Researcher: The starting design is a 68-residue minibinder against an acyl-CoA thioesterase from Alphaproteobacteria. How does it sit?

Target: MWKPTDAPVNSPVFSHEIRVTWGDCDPAQIAYTGRIPYWALESIDAWWEHSAGLDWYALNVDRAIGTPFVHMTLDFSAPITPRHTLRCQVALLKLGVRSIRHSVTGFQDATQCFKGEFVSVFVDTKTFTSRRPPDDLVKIFRALQSAPIAEGKA

Starting design: EEQRFALDRPGARVEVSLRYDFARERVLYDVIIEVDGRRTRRLFDKAEWDASTVREDGRTYLRLRRKQ

Modeller: Its second strand makes backbone hydrogen bonds with the target's Val13 and Ser51. Binder Leu18, Tyr20, Phe22 and Val27 cover a hydrophobic patch including the target's Pro12, Ile140, Ala143 and Leu144, while its fifth strand pairs with the target's C-terminal tail. All structures and binding effects here are computed and would need testing by experiment.

Researcher: Would Glu15Ala with Ser17Glu hurt binding?

Modeller: Yes, it's predicted to hurt badly, leaving no reliable pose. Binder Glu15 hydrogen-bonds to the target's Ser15 and forms a salt bridge with its Arg87, which alanine cannot do. The other edit puts a charge where serine meets the target's Phe14 and His50. Either could be responsible.

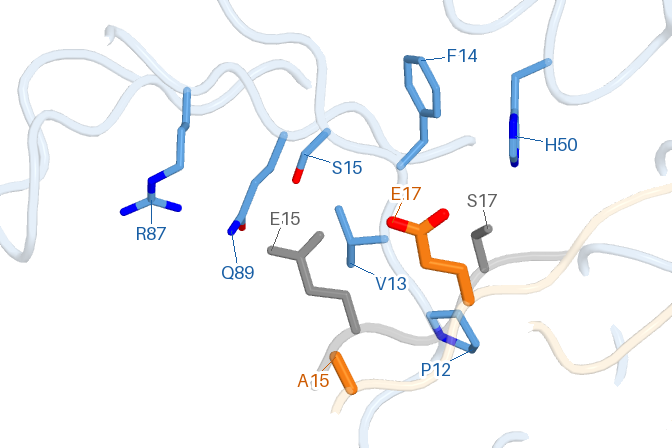
Ser17Glu and Glu15Ala near the target's Phe14, Ser15, His50 and Arg87, with old side chains gray, new ones orange and target residues blue. Only one of the repeated predictions is pictured each time, with dashes for its possible hydrogen bonds; the text counts only contacts that most of the models share.

Researcher: Do Glu15Ile, Tyr20His and Ser52Val together improve complementarity?

Modeller: No, predicted binding worsens sharply, with no dependable placement. Isoleucine cannot keep the glutamate's polar bonds, and histidine offers less hydrophobic surface to the target's Ile140. Binder Ser52 only grazes the tail.

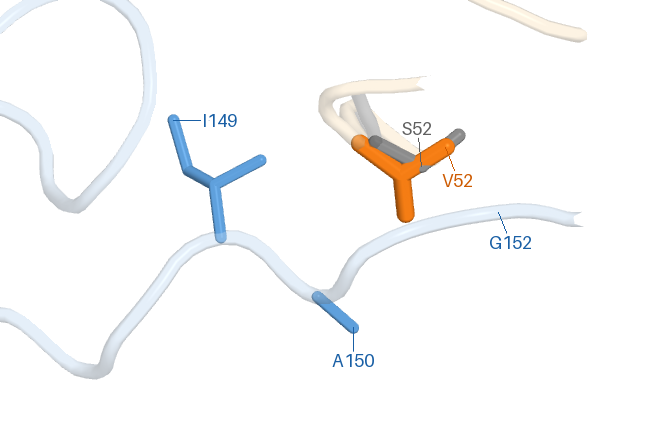
Ser52Val laid onto the earlier pose, beside the target's Ile149, Ala150 and Gly152.

Researcher: Tell me whether Leu18Lys with Tyr29Phe gains or loses affinity.

Modeller: It loses much of its predicted affinity, and the pose becomes uncertain. Binder Leu18 rests against the target's Pro12 and Leu144, plausibly a poor home for a charge. Binder Tyr29 just brushes that proline.

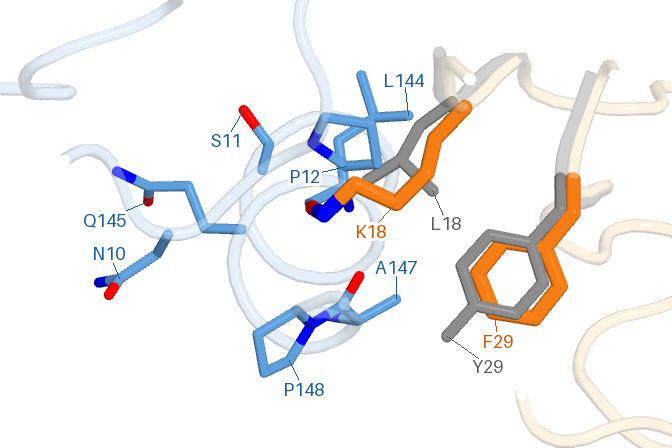
Leu18Lys and Tyr29Phe near the target's Pro12 and Leu144.

Researcher: If Tyr20Phe were built, would it beat the incumbent?

Modeller: Probably not; it's expected to fall short, without a trustworthy pose. The tyrosine lies against the target's Ile140 and bonds to its Ser51 through the backbone. Phenylalanine could do both, so the contacts don't explain this.

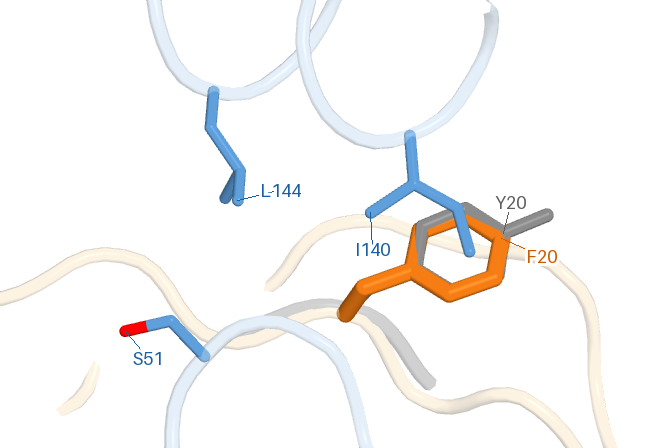
Tyr20Phe beside the target's Ser51, Ile140 and Leu144.

Researcher: Is Leu7Val tolerated without loss of affinity?

Modeller: Yes, predicted affinity is about unchanged. The shorter loop residue no longer reaches the target's Val9, and binder Thr53 also stops packing there, suggesting these contacts matter little. The starting design remains the incumbent.

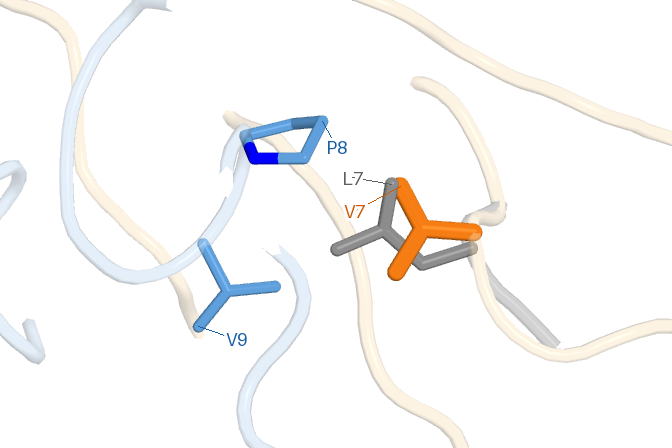
Leu7Val beside the target's Pro8 and Val9.

Researcher: What's the likely effect of Leu18Val with Val54Leu?

Modeller: Likely a large loss in binding, with no settled pose. Valine is shorter and branches nearer the backbone, so it may fit poorly against the target's Pro12 and Leu144. The second edit enlarges a side chain touching the target's Gly152.

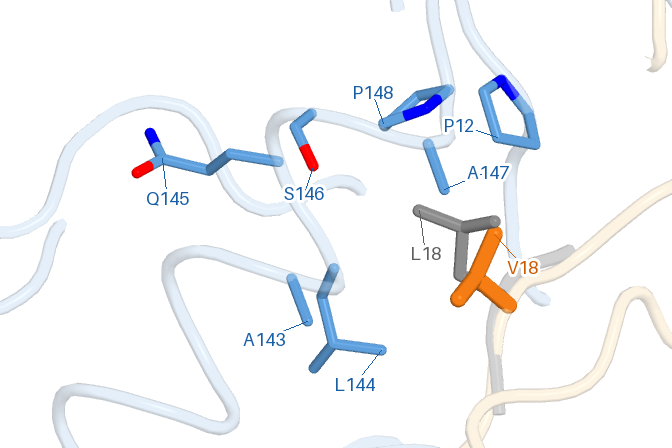
Leu18Val near the target's Pro12, Ala143 and Leu144.

Researcher: Would Glu15Pro, Glu25Arg and Asp30Arg hurt?

Modeller: Yes, severely, by prediction, and placement is unreliable. Proline removes the glutamate's bonds and tends to disrupt strands. The arginines reverse charges near the target's Lys139 and His50, respectively. Their effects can't be separated.

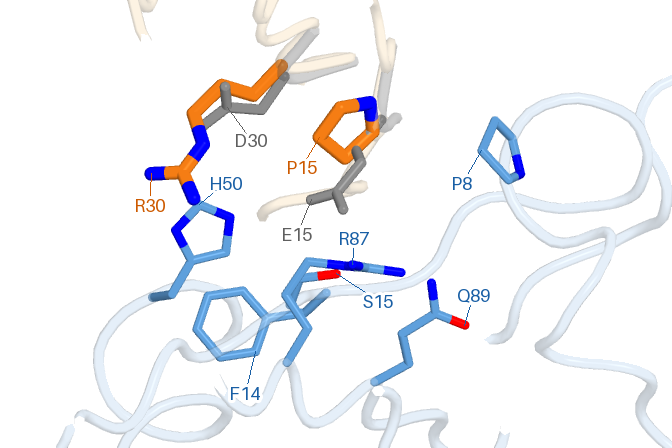
Glu15Pro and Asp30Arg laid onto the earlier pose, near the target's Ser15, His50 and Arg87.

Researcher: Does Val27Ala improve complementarity?

Modeller: Yes, predicted binding improves, making this the incumbent. Alanine, on the third strand, still touches the target's Ala143. Binder Tyr20 now reaches that residue too, and binder Glu25 meets the target's Lys139, although binder Arg19 leaves the target's His50. Less bulk may let the helix sit closer.

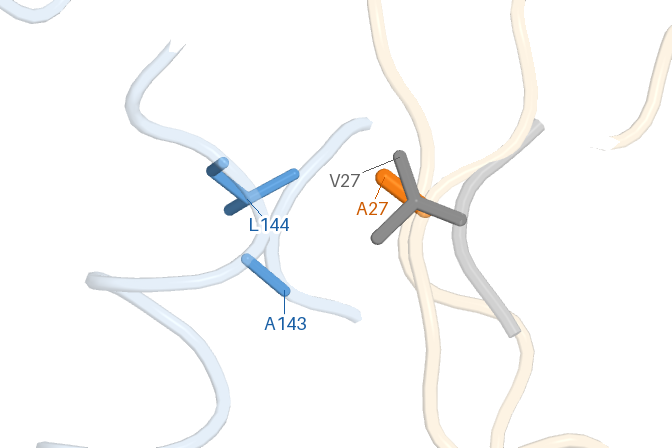
Val27Ala beside the target's Ala143 and Leu144.

Researcher: Does Ala12Val with Tyr20Trp gain or lose affinity?

Modeller: It gains predicted affinity, and both edits carry forward. Tryptophan keeps the tyrosine's contacts and adds the target's Ala52, Lys139 and Leu144, while binder Val12 makes no lasting contact. The broader ring is the likelier cause, though it isn't tested alone.

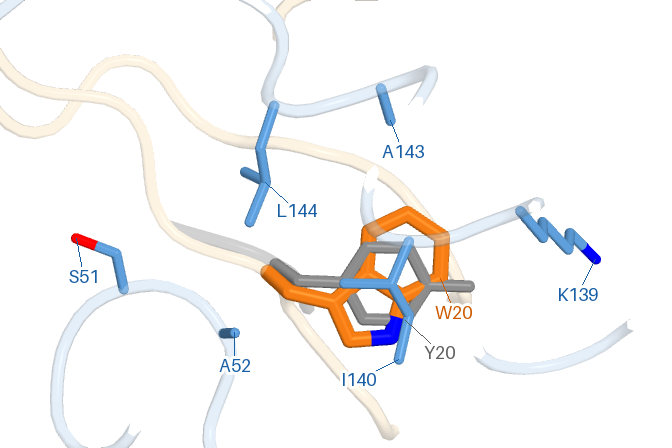
Tyr20Trp among the target's Ser51, Ala52, Lys139, Ile140, Ala143 and Leu144.

Researcher: Would Leu18Asp with Tyr29Phe beat the incumbent?

Modeller: Probably not; it's expected to fall far short, with no convincing pose. Aspartate brings a short, charged side chain to the target's nonpolar Pro12 and Leu144. Tyr29Phe again accompanies it, so the blame is uncertain.

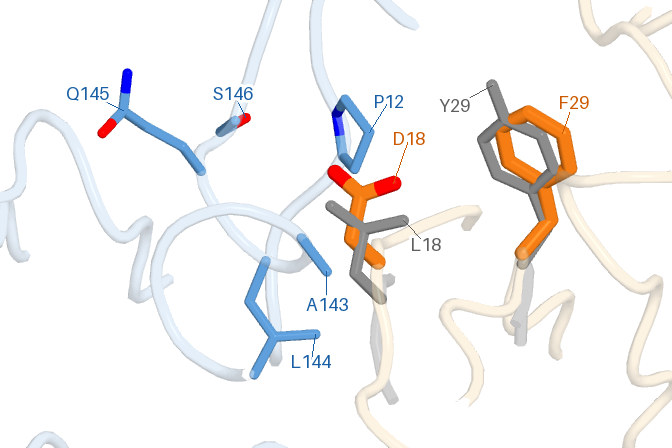
Leu18Asp and Tyr29Phe laid onto the earlier pose, near the target's Pro12 and Leu144.

Researcher: Is Ser17Tyr with Phe22Glu tolerated?

Modeller: No, predicted affinity drops steeply and the pose is unresolved. Tyrosine may crowd the target's Phe14, where serine fits. Glutamate replaces a loop ring resting on the target's Gly53 and Ile140, neither of which complements a charge.

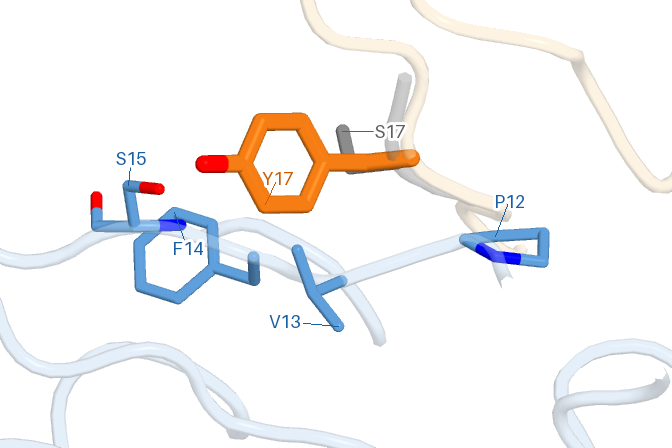
Ser17Tyr laid onto the earlier pose, beside the target's Val13, Phe14 and Ser15.

Researcher: What's the likely effect of Arg9Leu with Phe22Ala?

Modeller: Likely a loss in binding. Alanine gives up the ring's packing on the target's Gly53 and Ile140. That probably matters more than the other edit, since binder Arg9 only skims the target's Thr5.

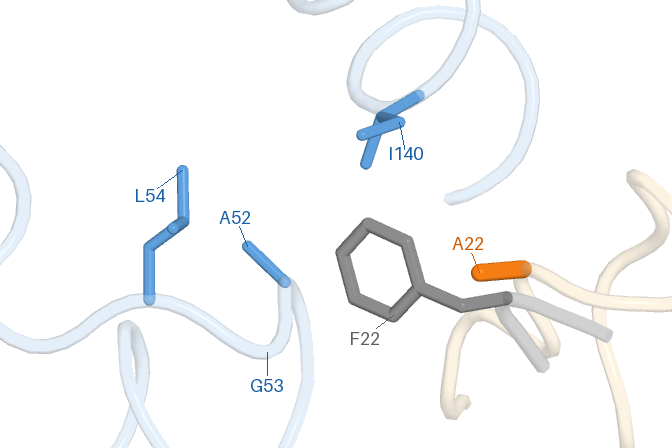
Phe22Ala near the target's Gly53 and Ile140.

Researcher: Would Arg9Thr, Ser52Ile and Arg63Gln hurt?

Modeller: Yes, they're predicted to hurt. Glutamine loses the arginine's hydrogen bond to the backbone of the target's Lys153, perhaps for lack of reach. Isoleucine touches the tail as faintly as serine, and threonine makes no stable contact.

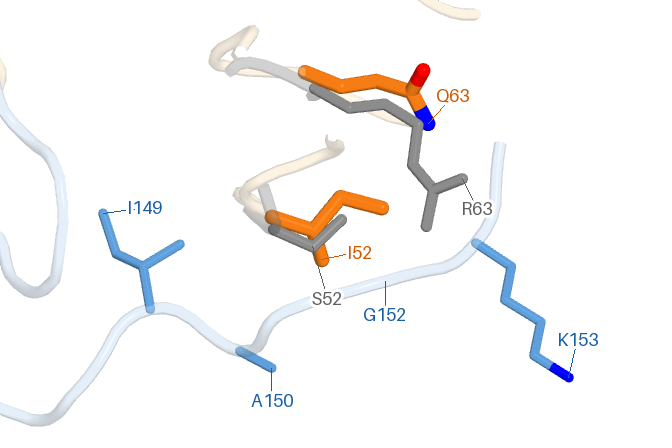
Ser52Ile and Arg63Gln near the target's Ile149, Ala150, Gly152 and Lys153.

Researcher: Does Leu18Ile improve complementarity?

Modeller: No, predicted binding worsens greatly. Isoleucine keeps the packing on the target's Pro12 and Leu144 and the bond to its Ser51, while binder Leu7 and Val16 leave the target's Val9. These changes hardly explain so large a drop, but leucine's exact shape seems important.

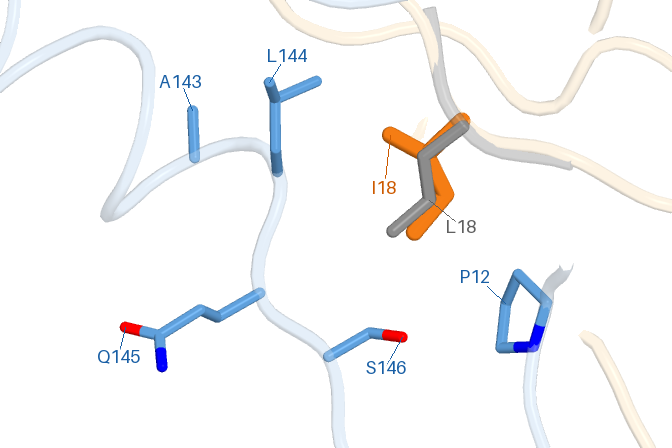
Leu18Ile beside the target's Pro12 and Leu144.

Researcher: Tell me whether Glu15Met with Glu25Arg gains or loses affinity.

Modeller: It loses heavily in the prediction, with no credible pose. In the incumbent, binder Glu15 hydrogen-bonds to the target's Ser15, and binder Glu25 forms a salt bridge with the target's Lys139. Methionine is a poor hydrogen-bond partner, and arginine could repel the lysine.

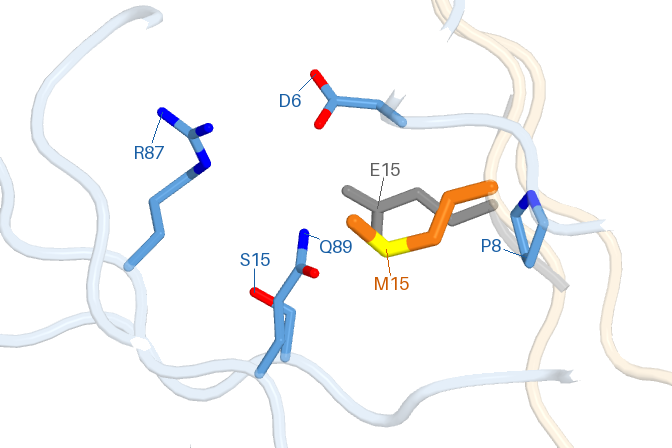
Glu15Met near the target's Ser15, Arg87 and Gln89.

Researcher: Would Phe22Glu, Ala27Gly and Arg63Ser together beat the incumbent?

Modeller: Probably not; they're expected to fall far short, and placement is doubtful. They remove side chains that meet the target's Ile140, Ala143 and Lys153, respectively. Glycine may also loosen its strand.

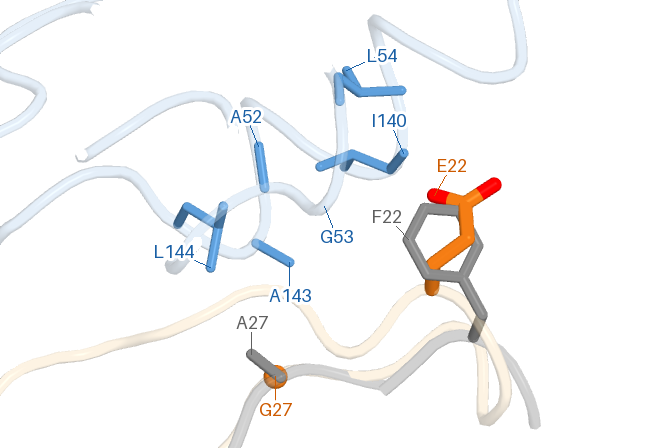
Phe22Glu and Ala27Gly laid onto the earlier pose, near the target's Gly53, Ile140 and Ala143.

Researcher: Is Val54Leu tolerated?

Modeller: Yes, with predicted affinity about unchanged, so the incumbent stays. Contact simply moves along the target's tail from Gly152 to Ala154. This suggests Leu18Val drove the loss when the two were paired.

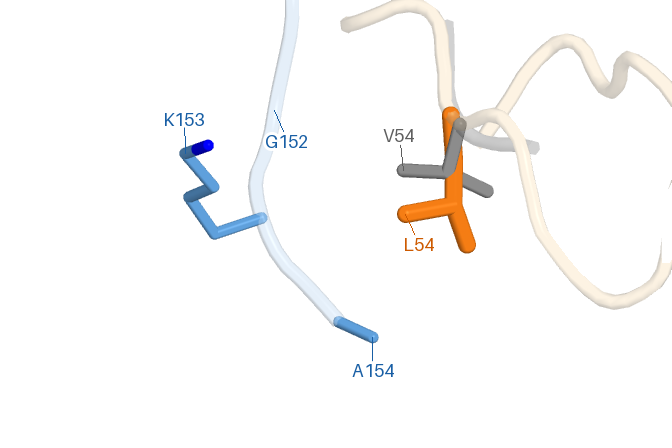
Val54Leu beside the target's Gly152, Lys153 and Ala154.

Researcher: What's the likely effect of Ser17Asp with Ser52Thr?

Modeller: Likely a large loss. Aspartate trades packing on the target's Phe14 for a hydrogen bond to its His50, and threonine loses touch with the tail. The pose shifts and binder Leu18 loses its backbone bond to the target's Ser51, which may outweigh the new bond.

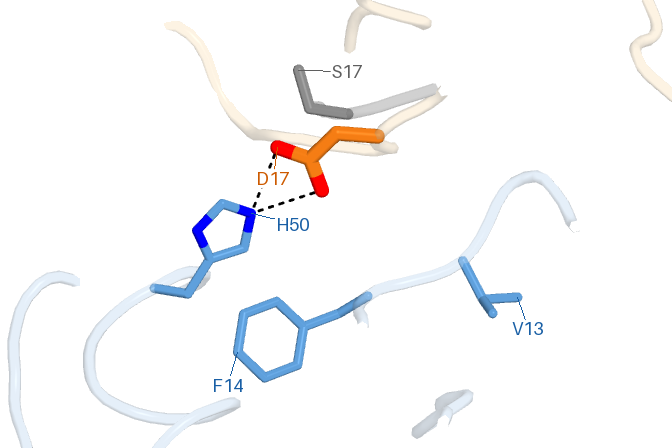
Ser17Asp, with the old binder laid onto the new pose, near the target's Val13, Phe14 and His50.

Researcher: Would Arg13Gln, Leu43Asn and Ala51Ile hurt?

Modeller: No, they're predicted to help, and all carry forward. Binder Arg13 forms a salt bridge with the target's Asp6 but sits near its like-charged Arg87. Neutral glutamine avoids that repulsion, packing against the target's Trp2 and hydrogen-bonding to its backbone. Binder Ile51 settles on the target's Ile149, which alanine only grazes, while position 43 stays off the interface. This round can't assign the credit to any one edit.

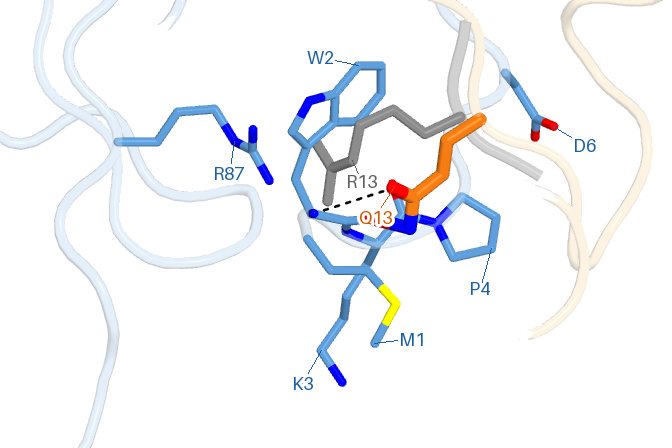
Arg13Gln near the target's Trp2, Asp6 and Arg87.

Researcher: Which design is best overall?

Modeller: That one, combining Ala12Val, Arg13Gln, Tyr20Trp, Val27Ala, Leu43Asn and Ala51Ile. It's predicted to bind far better than the start, with a confidently modelled interface.

Final design: EEQRFALDRPGVQVEVSLRWDFARERALYDVIIEVDGRRTRRNFDKAEWDISTVREDGRTYLRLRRKQ

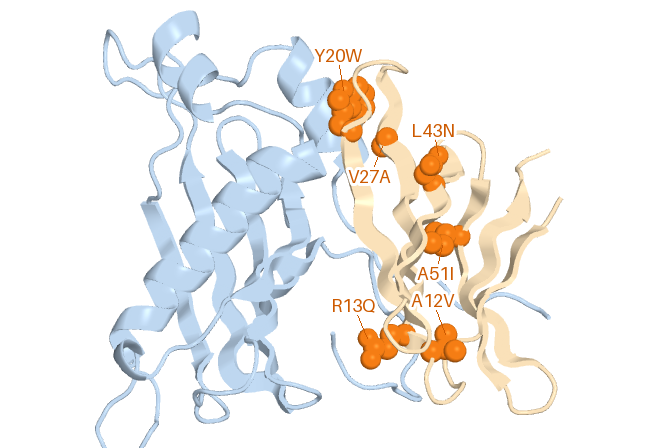
The whole final complex, target pale blue and binder pale orange, with side chains that differ from the start as orange spheres.

Researcher: What does this target want from a binder?

Modeller: The predictions favor a strand bonded to the backbone of the target's Val13 and Ser51, with well-fitted hydrophobic side chains nearby. That means leucine at binder position 18 against the target's Pro12 and Leu144, tryptophan at 20 and phenylalanine at 22 over its Ile140, and a small alanine at 27 facing its Ala143.

Around that core, they favor glutamates at binder positions 15 and 25 for the target's Ser15 and Lys139, serine at 17, and glutamine at 13 for its Trp2. The target's tail suits backbone pairing with binder Thr53, isoleucine at 51 and arginine at 63. Apart from positions 18 and 27, most of these preferences rest on combined edits.

Binder positions 7 and 54 tolerate swaps between leucine and valine. The predictions argue against replacing binder Leu18, even with isoleucine, trimming position 20 to phenylalanine, adding bulk or charge at 17, giving up either glutamate, or putting charges on the hydrophobic patch.